The surface this nanobody covered on its target, an antitoxin VbhA domain-containing protein from Actinomycetes, was mostly helical, with aromatic and aliphatic side chains set among serines, glutamines and acidic residues. All structures and binding outcomes here were computed by prediction, not measured.

Target sequence: MTDPMTTRFDIEQRWPELFDGLTETQRWSVAQSLAAAWHEGWEPNRADVANLTEYAGGRIDHAEYIRRSDASSKGTRGSAR

Starting nanobody: QVQLQESGGGLVQPGGSLRLSCAASGFTFSDYGMSWVRQAPGEGREWVSDIFPDPDNTFYADSVKGRFTIARDNVKNTLYLLMDSLKSDDTAVYYCARHSGGGLGTDRGISHWGQGTQVTVSS

Predicted structure:
Amino acid sequence: MTDPMTTRFDIEQRWPELFDGLTETQRWSVAQSLAAAWHEGWEPNRADVANLTEYAGGRIDHAEYIRRSDASSKGTRGSAR
Amino acid sequence: QVQLQESGGGLVQPGGSLRLSCAASGFTFSDYGMSWVRQAPGEGREWVSDIFPDPDNTFYADSVKGRFTIARDNVKNTLYLLMDSLKSDDTAVYYCARHSGGGLGTDRGISHWGQGTQVTVSS
Repeated sequence: MTDPMTTRFDIEQRWPELFDGLTETQRWSVAQSLAAAWHEGWEPNRADVANLTEYAGGRIDHAEYIRRSDASSKGTRGSAR
Repeated sequence: QVQLQESGGGLVQPGGSLRLSCAASGFTFSDYGMSWVRQAPGEGREWVSDIFPDPDNTFYADSVKGRFTIARDNVKNTLYLLMDSLKSDDTAVYYCARHSGGGLGTDRGISHWGQGTQVTVSS
């Protein structure tokens, strides 16, 4: 009953393995950031979620995070279908 | 519309402290990660610190680690940068910046910038 339909964007269920190793508060924080992006028109995809979860978890540094973000926006072909 | 307004800059002696504030409006502040970025005279912009919607999830450039603390108050919609042990190399305009979210976006992950506040560390 509590919170049965409060979230239609459940990114942790799309690629749950990408959130492995994050603390509960880190998972919440990443999910909030991704939900904000989704409301702004971002199309969910694995590469972007992986990039953010790795940065939030401290597996990559800020420079690497930005480099991957730039590469994604610049030359990544969307796989159709 | 998203607005970010920095304040708290000024002139301080080496070894001194300052607290910068950034008042945010026009968006749901608690949903977004935020950054501080600085620009010294004649140089490009240098990333200083990030904070996620979770205030305990924070990251710092090596040059400020241990001296600066990023913080946020999601009730007052305000981002802070607590700067201790200031050095002349910290002299710069400091910008408050909002993340774009998800993959953190189109312009190096920053969707909006404040106008900046000047910090000058001088003996």

Numbering runs sequentially along each chain, without an antibody scheme. Initially, the binder's CDR1 met target Q32, A36 and E40, its CDR2 stretched from target T25 and S29 to L52, Y55 and A56, and its CDR3 reached target E40 and Y65. Each variant was made from the best design so far, the current lead.

## D to V at position 50

In CDR2, D50 lay against target Y55 and hydrogen-bonded to it. Relative to the starting design, valine greatly weakened the predicted association. The variant could not be placed confidently on the target. Valine's side chain cannot hydrogen-bond, so losing that link was a plausible cause.

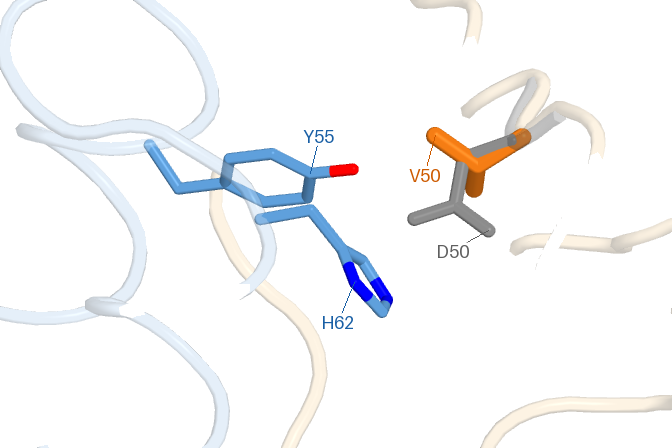
D to V at position 50, laid onto the earlier pose, with the old side chain gray, the new one orange, and target Y55 and H62 blue. These views use one predicted model apiece and draw its polar contacts as dashes; the text counts only contacts that most of the models share.

## F to L at position 59

The ring of F59, in CDR2, rested on target Y55 and A56. Set against the current lead, the leucine variant was a weaker predicted binder. No reliable pose emerged, but leucine, though hydrophobic, may have lacked the broad, flat face this patch suited.

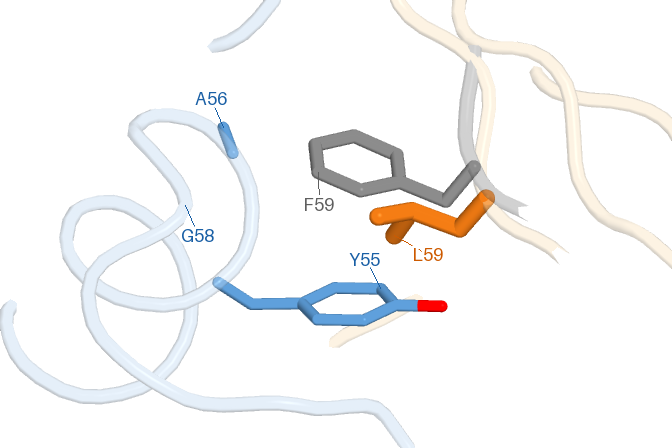
F to L at position 59, beside target Y55, A56 and G58.

## P to D at position 53

P53 in CDR2 sat against target S29. The way I saw it, aspartate was a large loss for predicted binding. With the binding geometry uncertain, I could only infer that the loop needed proline's rigidity or compact shape.

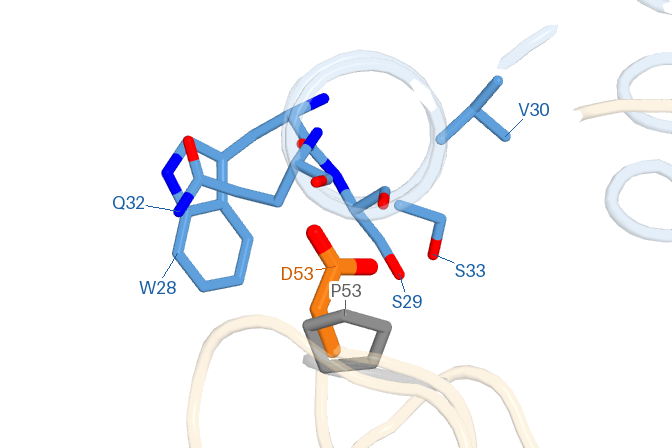
P to D at position 53, laid onto the earlier pose near target W28, S29 and Q32.

## D to A at position 54

D54 in CDR2 touched and hydrogen-bonded to target T25, while its backbone bonded to target S29. Alanine appeared to improve modelled binding, and this variant became the current lead.

A54 kept the backbone bond and packed against target W28. Target S29 also gained a contact with binder F52 and a hydrogen bond with binder N57. A small, uncharged methyl group probably let the loop settle closer, outweighing the lost bond to T25.

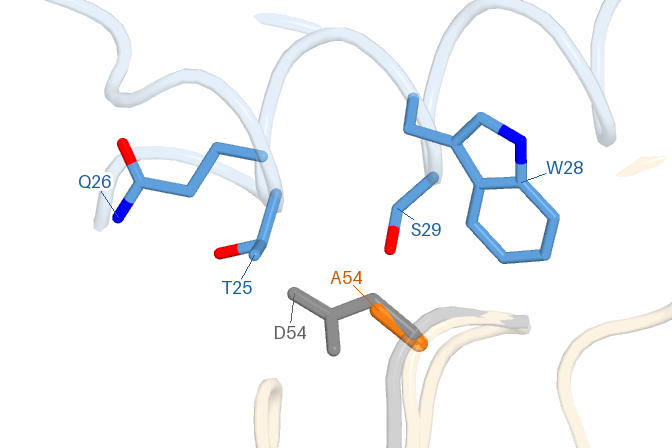
D to A at position 54, with target T25, Q26, W28 and S29.

## F to Y at position 52, F to V at position 59

Both CDR2 rings touched target Y55 and A56, with F52 also reaching target S29 and L52, and F59 target G58. This pair earned a flag: predicted binding was far looser than the current lead's. There was no dependable pose. Losing the ring at 59 had hurt before, but the added hydroxyl at 52 could also have contributed.

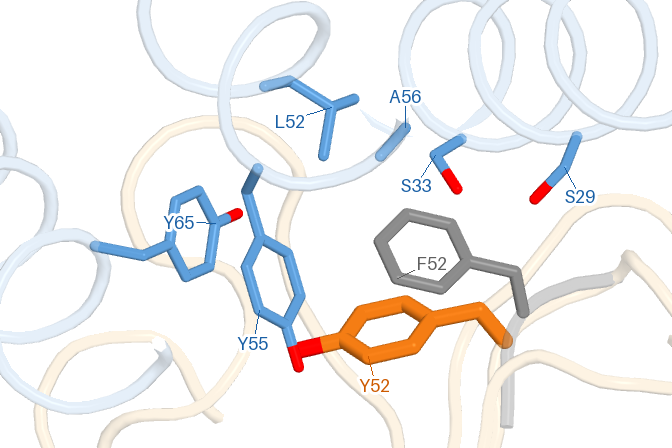
F to Y at position 52, with target S29, L52, Y55 and A56.

## G to E at position 105

G105 in CDR3 only grazed target S73. With glutamate, the binder was expected to bind less tightly. E105 found no lasting partner, and binder D50 lost its packing against target Y55. The loop may have needed glycine's flexibility, or the added charge may have suited this acidic surface poorly.

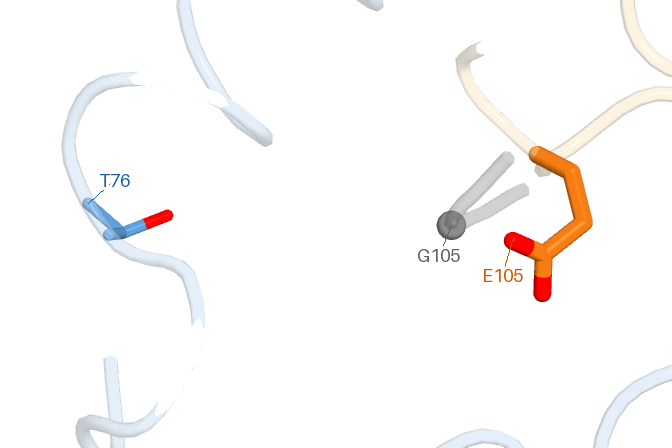
G to E at position 105, near target T76.

## N to D at position 57

N57 in CDR2 hydrogen-bonded to target S29. Relative to the current lead, aspartate weakened the predicted association.

D57 kept that bond and touched target Q26, and the backbone of binder G103 bonded to target Y65, but binder Y32 no longer packed against target E40. These mixed changes did not clearly explain the result, though partly burying a charge may have been costly.

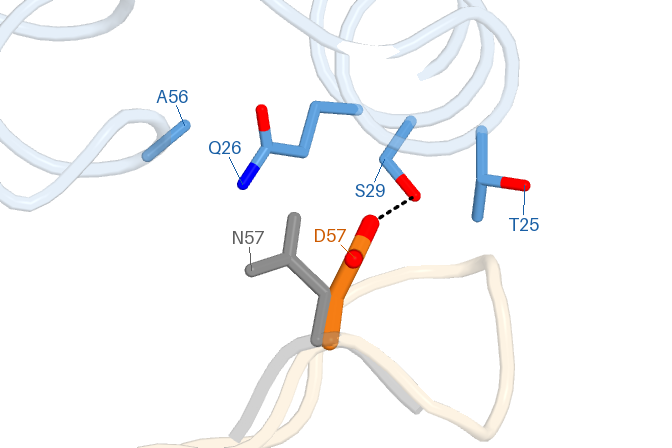
N to D at position 57, with target T25, Q26, S29 and A56.

## G to I at position 33

G33 in CDR1 had no consistent contact with the target. Set against the current lead, the isoleucine variant was a far stronger predicted binder, and the mutation was carried forward alongside A54.

I33 packed against target S33, probably filling space that glycine had left empty. The gain came even though binder N57 lost its hydrogen bond to target S29.

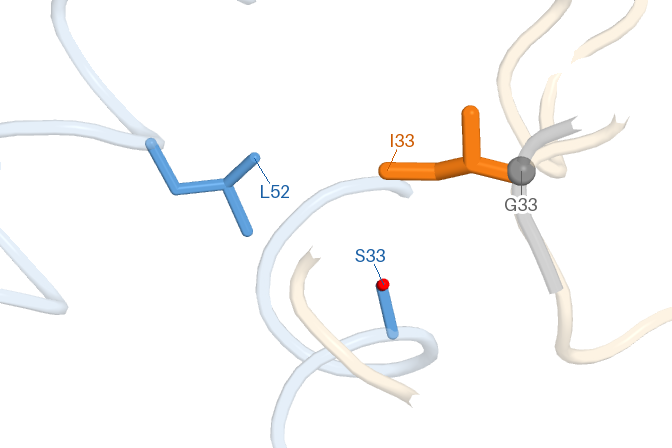
G to I at position 33, beside target S33 and L52.

## D to N at position 31

D31 in CDR1 hydrogen-bonded to target Q32. As I read the prediction, asparagine was a non-event for binding, and it was not kept. N31 made the same bond, suggesting that this contact needed a polar group but no charge.

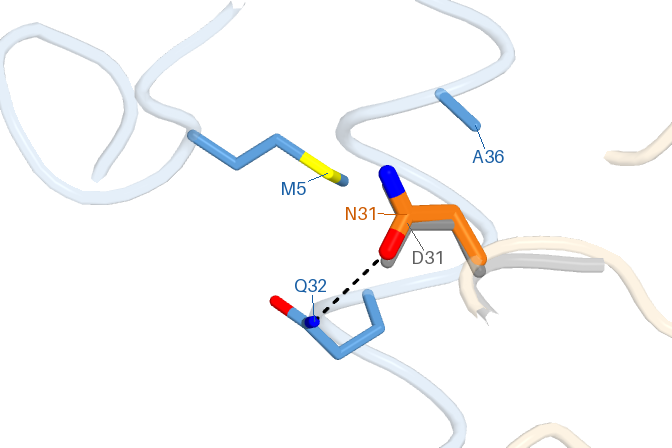
D to N at position 31, with target M5, Q32 and A36.

## G to F at position 102

G102 in CDR3 hydrogen-bonded through its backbone to target Y65. I flagged phenylalanine as probably indistinguishable from the current lead in predicted binding, and glycine stayed. The ring lay against target A37 and W42 while the backbone bond disappeared, perhaps an even trade.

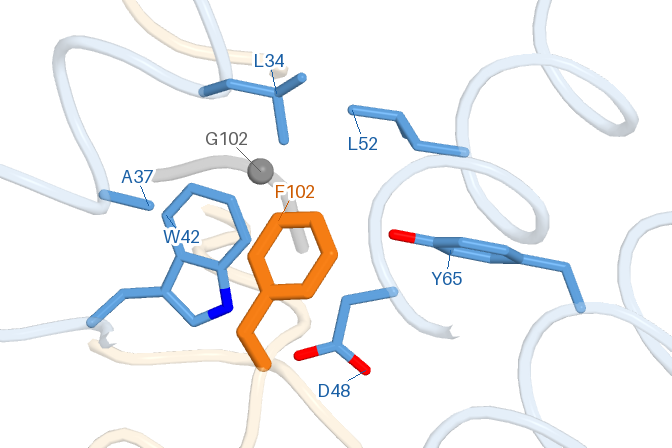
G to F at position 102, with the old binder laid onto the new pose near target A37, W42 and Y65.

## G to Y at position 103

Next along CDR3, G103 brushed target Y65 and S69. Tyrosine appeared to have no real effect on modelled binding, leaving the current lead in place. Y103 only skimmed target A37 and W42, so its large ring probably buried little useful surface.

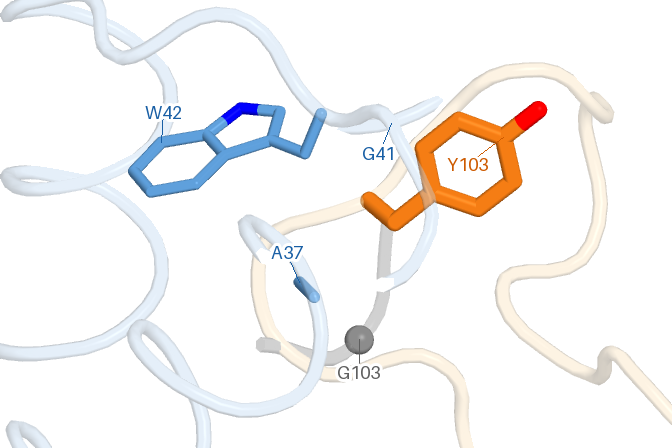
G to Y at position 103, with the old binder laid onto the new pose near target A37, G41 and W42.

## F to Y at position 52, L to H at position 104

F52 in CDR2 contacted target S29, L52, Y55 and A56, while L104 in CDR3 leaned on target W42 and D48. With both mutations, the binder was expected to bind much less tightly.

Y52 retained its partners, and H104 kept only W42. Either mutation could have put a polar group where a hydrophobic one fitted better. Tyrosine at 52 had appeared only in pairs, so its own effect remained unresolved.

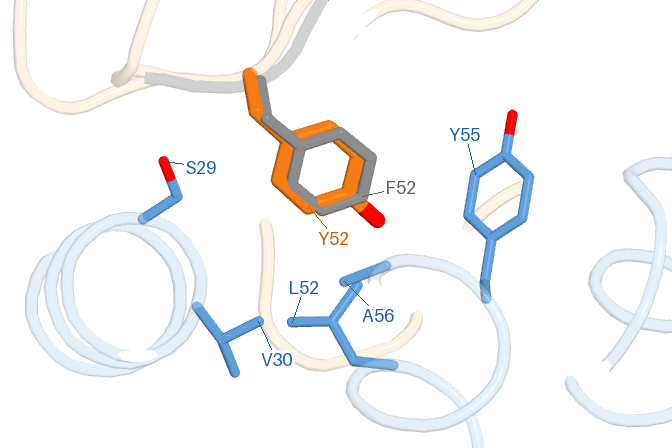
F to Y at position 52, among target S29, V30, L52, Y55 and A56.

## I to L at position 33

In CDR1, I33 pressed against target S33. Relative to the current lead, leucine weakened the computed association. L33 made only glancing contact with target S33, L52 and Y55, although binder F59 picked up target G58. Since these side chains are isomers, shape probably mattered: isoleucine branches closer to the backbone.

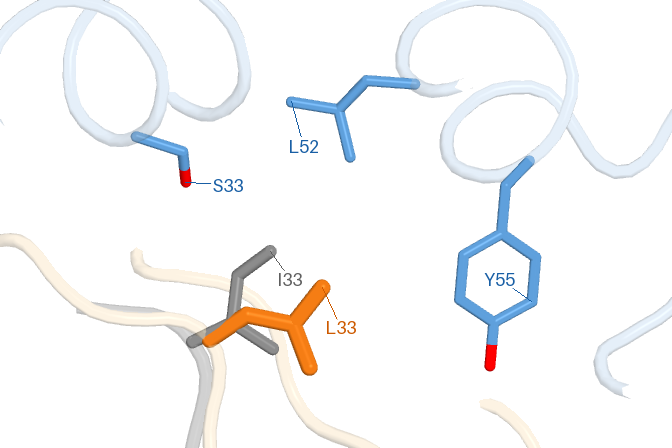
I to L at position 33, with target S33, L52 and Y55.

## D to N at position 31, A to I at position 54

D31 in CDR1 bonded to target Q32, while A54 in CDR2 touched target W28 and made a backbone bond to target S29. Set against the current lead, this variant was a far weaker predicted binder.

N31 lost the hydrogen bond. I54 kept alanine's contacts and added packing against target T25 and S29, but binder P53 came off target W28. Because N31 alone had been neutral, isoleucine's bulk was the likelier cause, perhaps wedging the loop away.

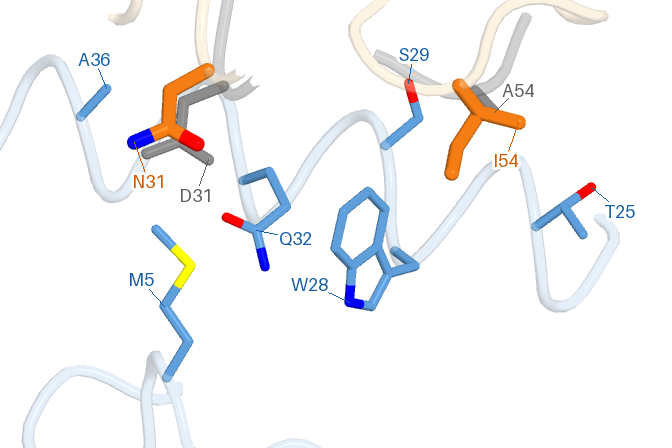
A to I at position 54 and D to N at position 31, with target T25, W28, S29 and Q32.

## P to H at position 53

By now, P53 in CDR2 nestled against target W28, S29 and Q32. To my eye, histidine was a large loss for predicted binding.

H53 lost Q32 and made a backbone bond to S29, while binder A54 lost its own bond to that serine and touched target T25. As with aspartate, removing proline probably disturbed the loop's shape.

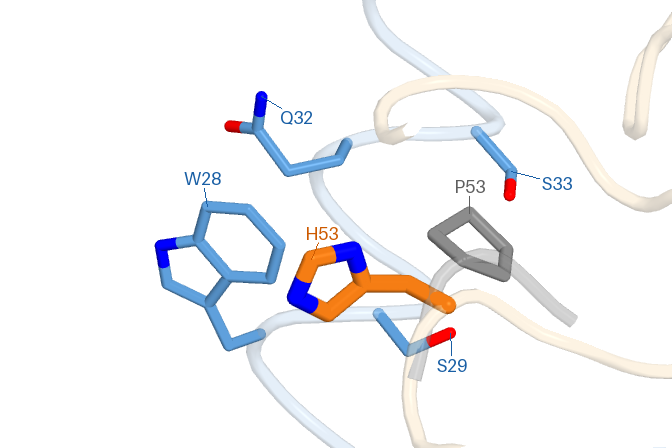
P to H at position 53, with target W28, S29, Q32 and S33.

## G to L at position 103

G103 in CDR3 lightly touched target Y65 and S69. With leucine, the binder was expected to bind about as tightly, so glycine remained. L103 packed against target A37, W42 and D48. Those added contacts did not explain the flat outcome, though binder L104 had already covered part of that patch.

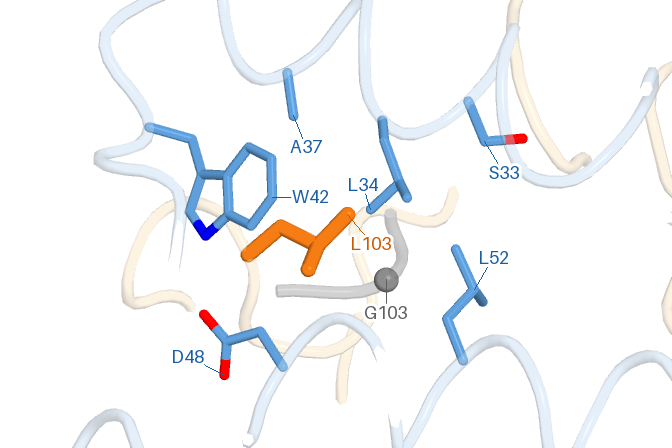
G to L at position 103, with the old binder laid onto the new pose near target A37, W42 and D48.

## I to H at position 33, G to T at position 102

I33 in CDR1 rested on target S33, and the backbone of G102 in CDR3 bonded to target Y65. Relative to the current lead, the pair greatly weakened the predicted association.

H33 contacted target Y65 instead, while T102 exchanged the bond for packing against target A37, W42 and D48. Earlier variants made position 33 the stronger suspect, but neither mutation was tested alone.

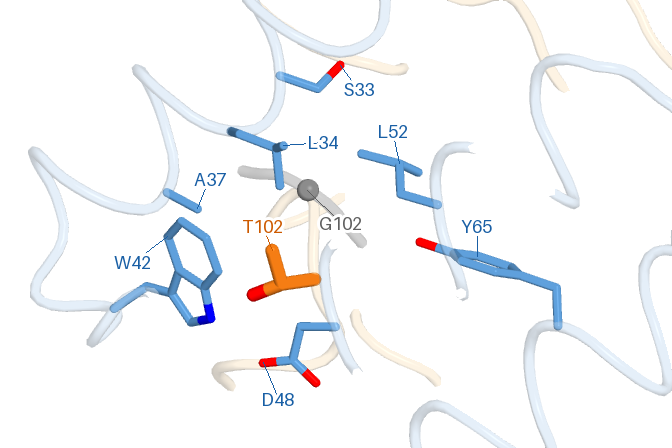
G to T at position 102, with target A37, W42, D48 and Y65.

## R to A at position 108

R108 in CDR3 just reached target I66. Set against the current lead, the alanine variant was a roughly equivalent predicted binder and was not adopted. A108 packed against the same isoleucine, suggesting that arginine's length and charge added little.

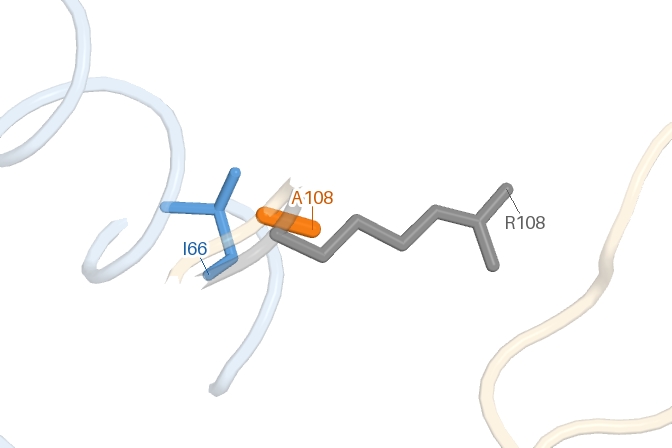
R to A at position 108, beside target I66.

## N to I at position 57, S to T at position 100

N57 in CDR2 now made only faint contact with target Q26, S29 and A56, as did S100 in CDR3 with target E40. The way I saw it, the pair was a gain for predicted binding, and both mutations were kept.

I57 packed against target T25 and Q26, whose side chains offer nonpolar carbon as well as polar groups. T100 only grazed target A37. The contacts pointed toward I57, but threonine could have steadied CDR3, so the credit stayed with the pair.

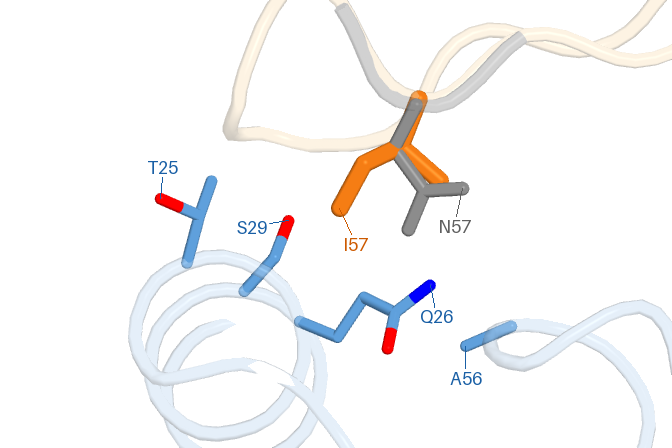
N to I at position 57, with target T25, Q26, S29 and A56.

## What this target wants

The best design overall combined G to I at position 33, D to A at position 54, N to I at position 57 and S to T at position 100. It was predicted to bind far better than the start, with a confidently modelled interface.

Final sequence: QVQLQESGGGLVQPGGSLRLSCAASGFTFSDYIMSWVRQAPGEGREWVSDIFPAPDITFYADSVKGRFTIARDNVKNTLYLLMDSLKSDDTAVYYCARHTGGGLGTDRGISHWGQGTQVTVSS

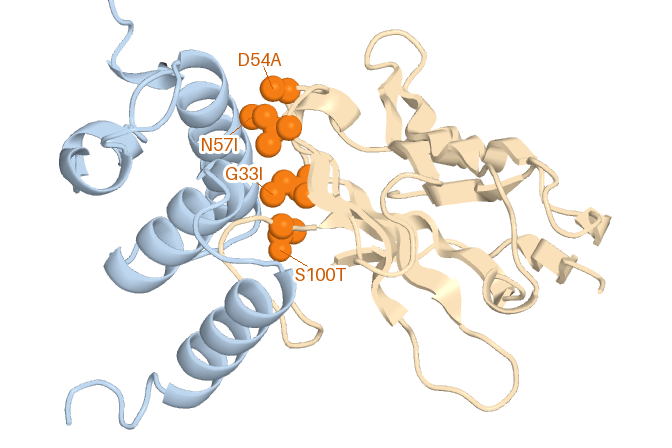
The final complex, with the target pale blue, the binder pale orange and the mutated side chains as orange spheres.

The predictions favored a close-fitting CDR2: phenylalanines at 52 and 59 over target Y55 and A56, aspartate at 50 bonding to that tyrosine, and proline at 53 with a small alanine at 54 beside target W28 and S29. Isoleucine at 57 was favored together with threonine at 100.

In CDR1, they favored isoleucine at 33 against target S33, and accepted aspartate or asparagine at 31 for bonding to target Q32. Other modelled contacts were never tested individually: binder Y32 and R98 held target E40 by a hydrogen bond and a salt bridge, while binder W47, H99 and L104 met target H62, Y65 and W42, respectively.

The predictions argued against replacing binder P53, and against valine at 50, leucine at 33 or 59, acidic residues at 57 or 105, and probably bulk at 54. Larger side chains at 102 or 103 alone brought no predicted benefit, even when they added contacts.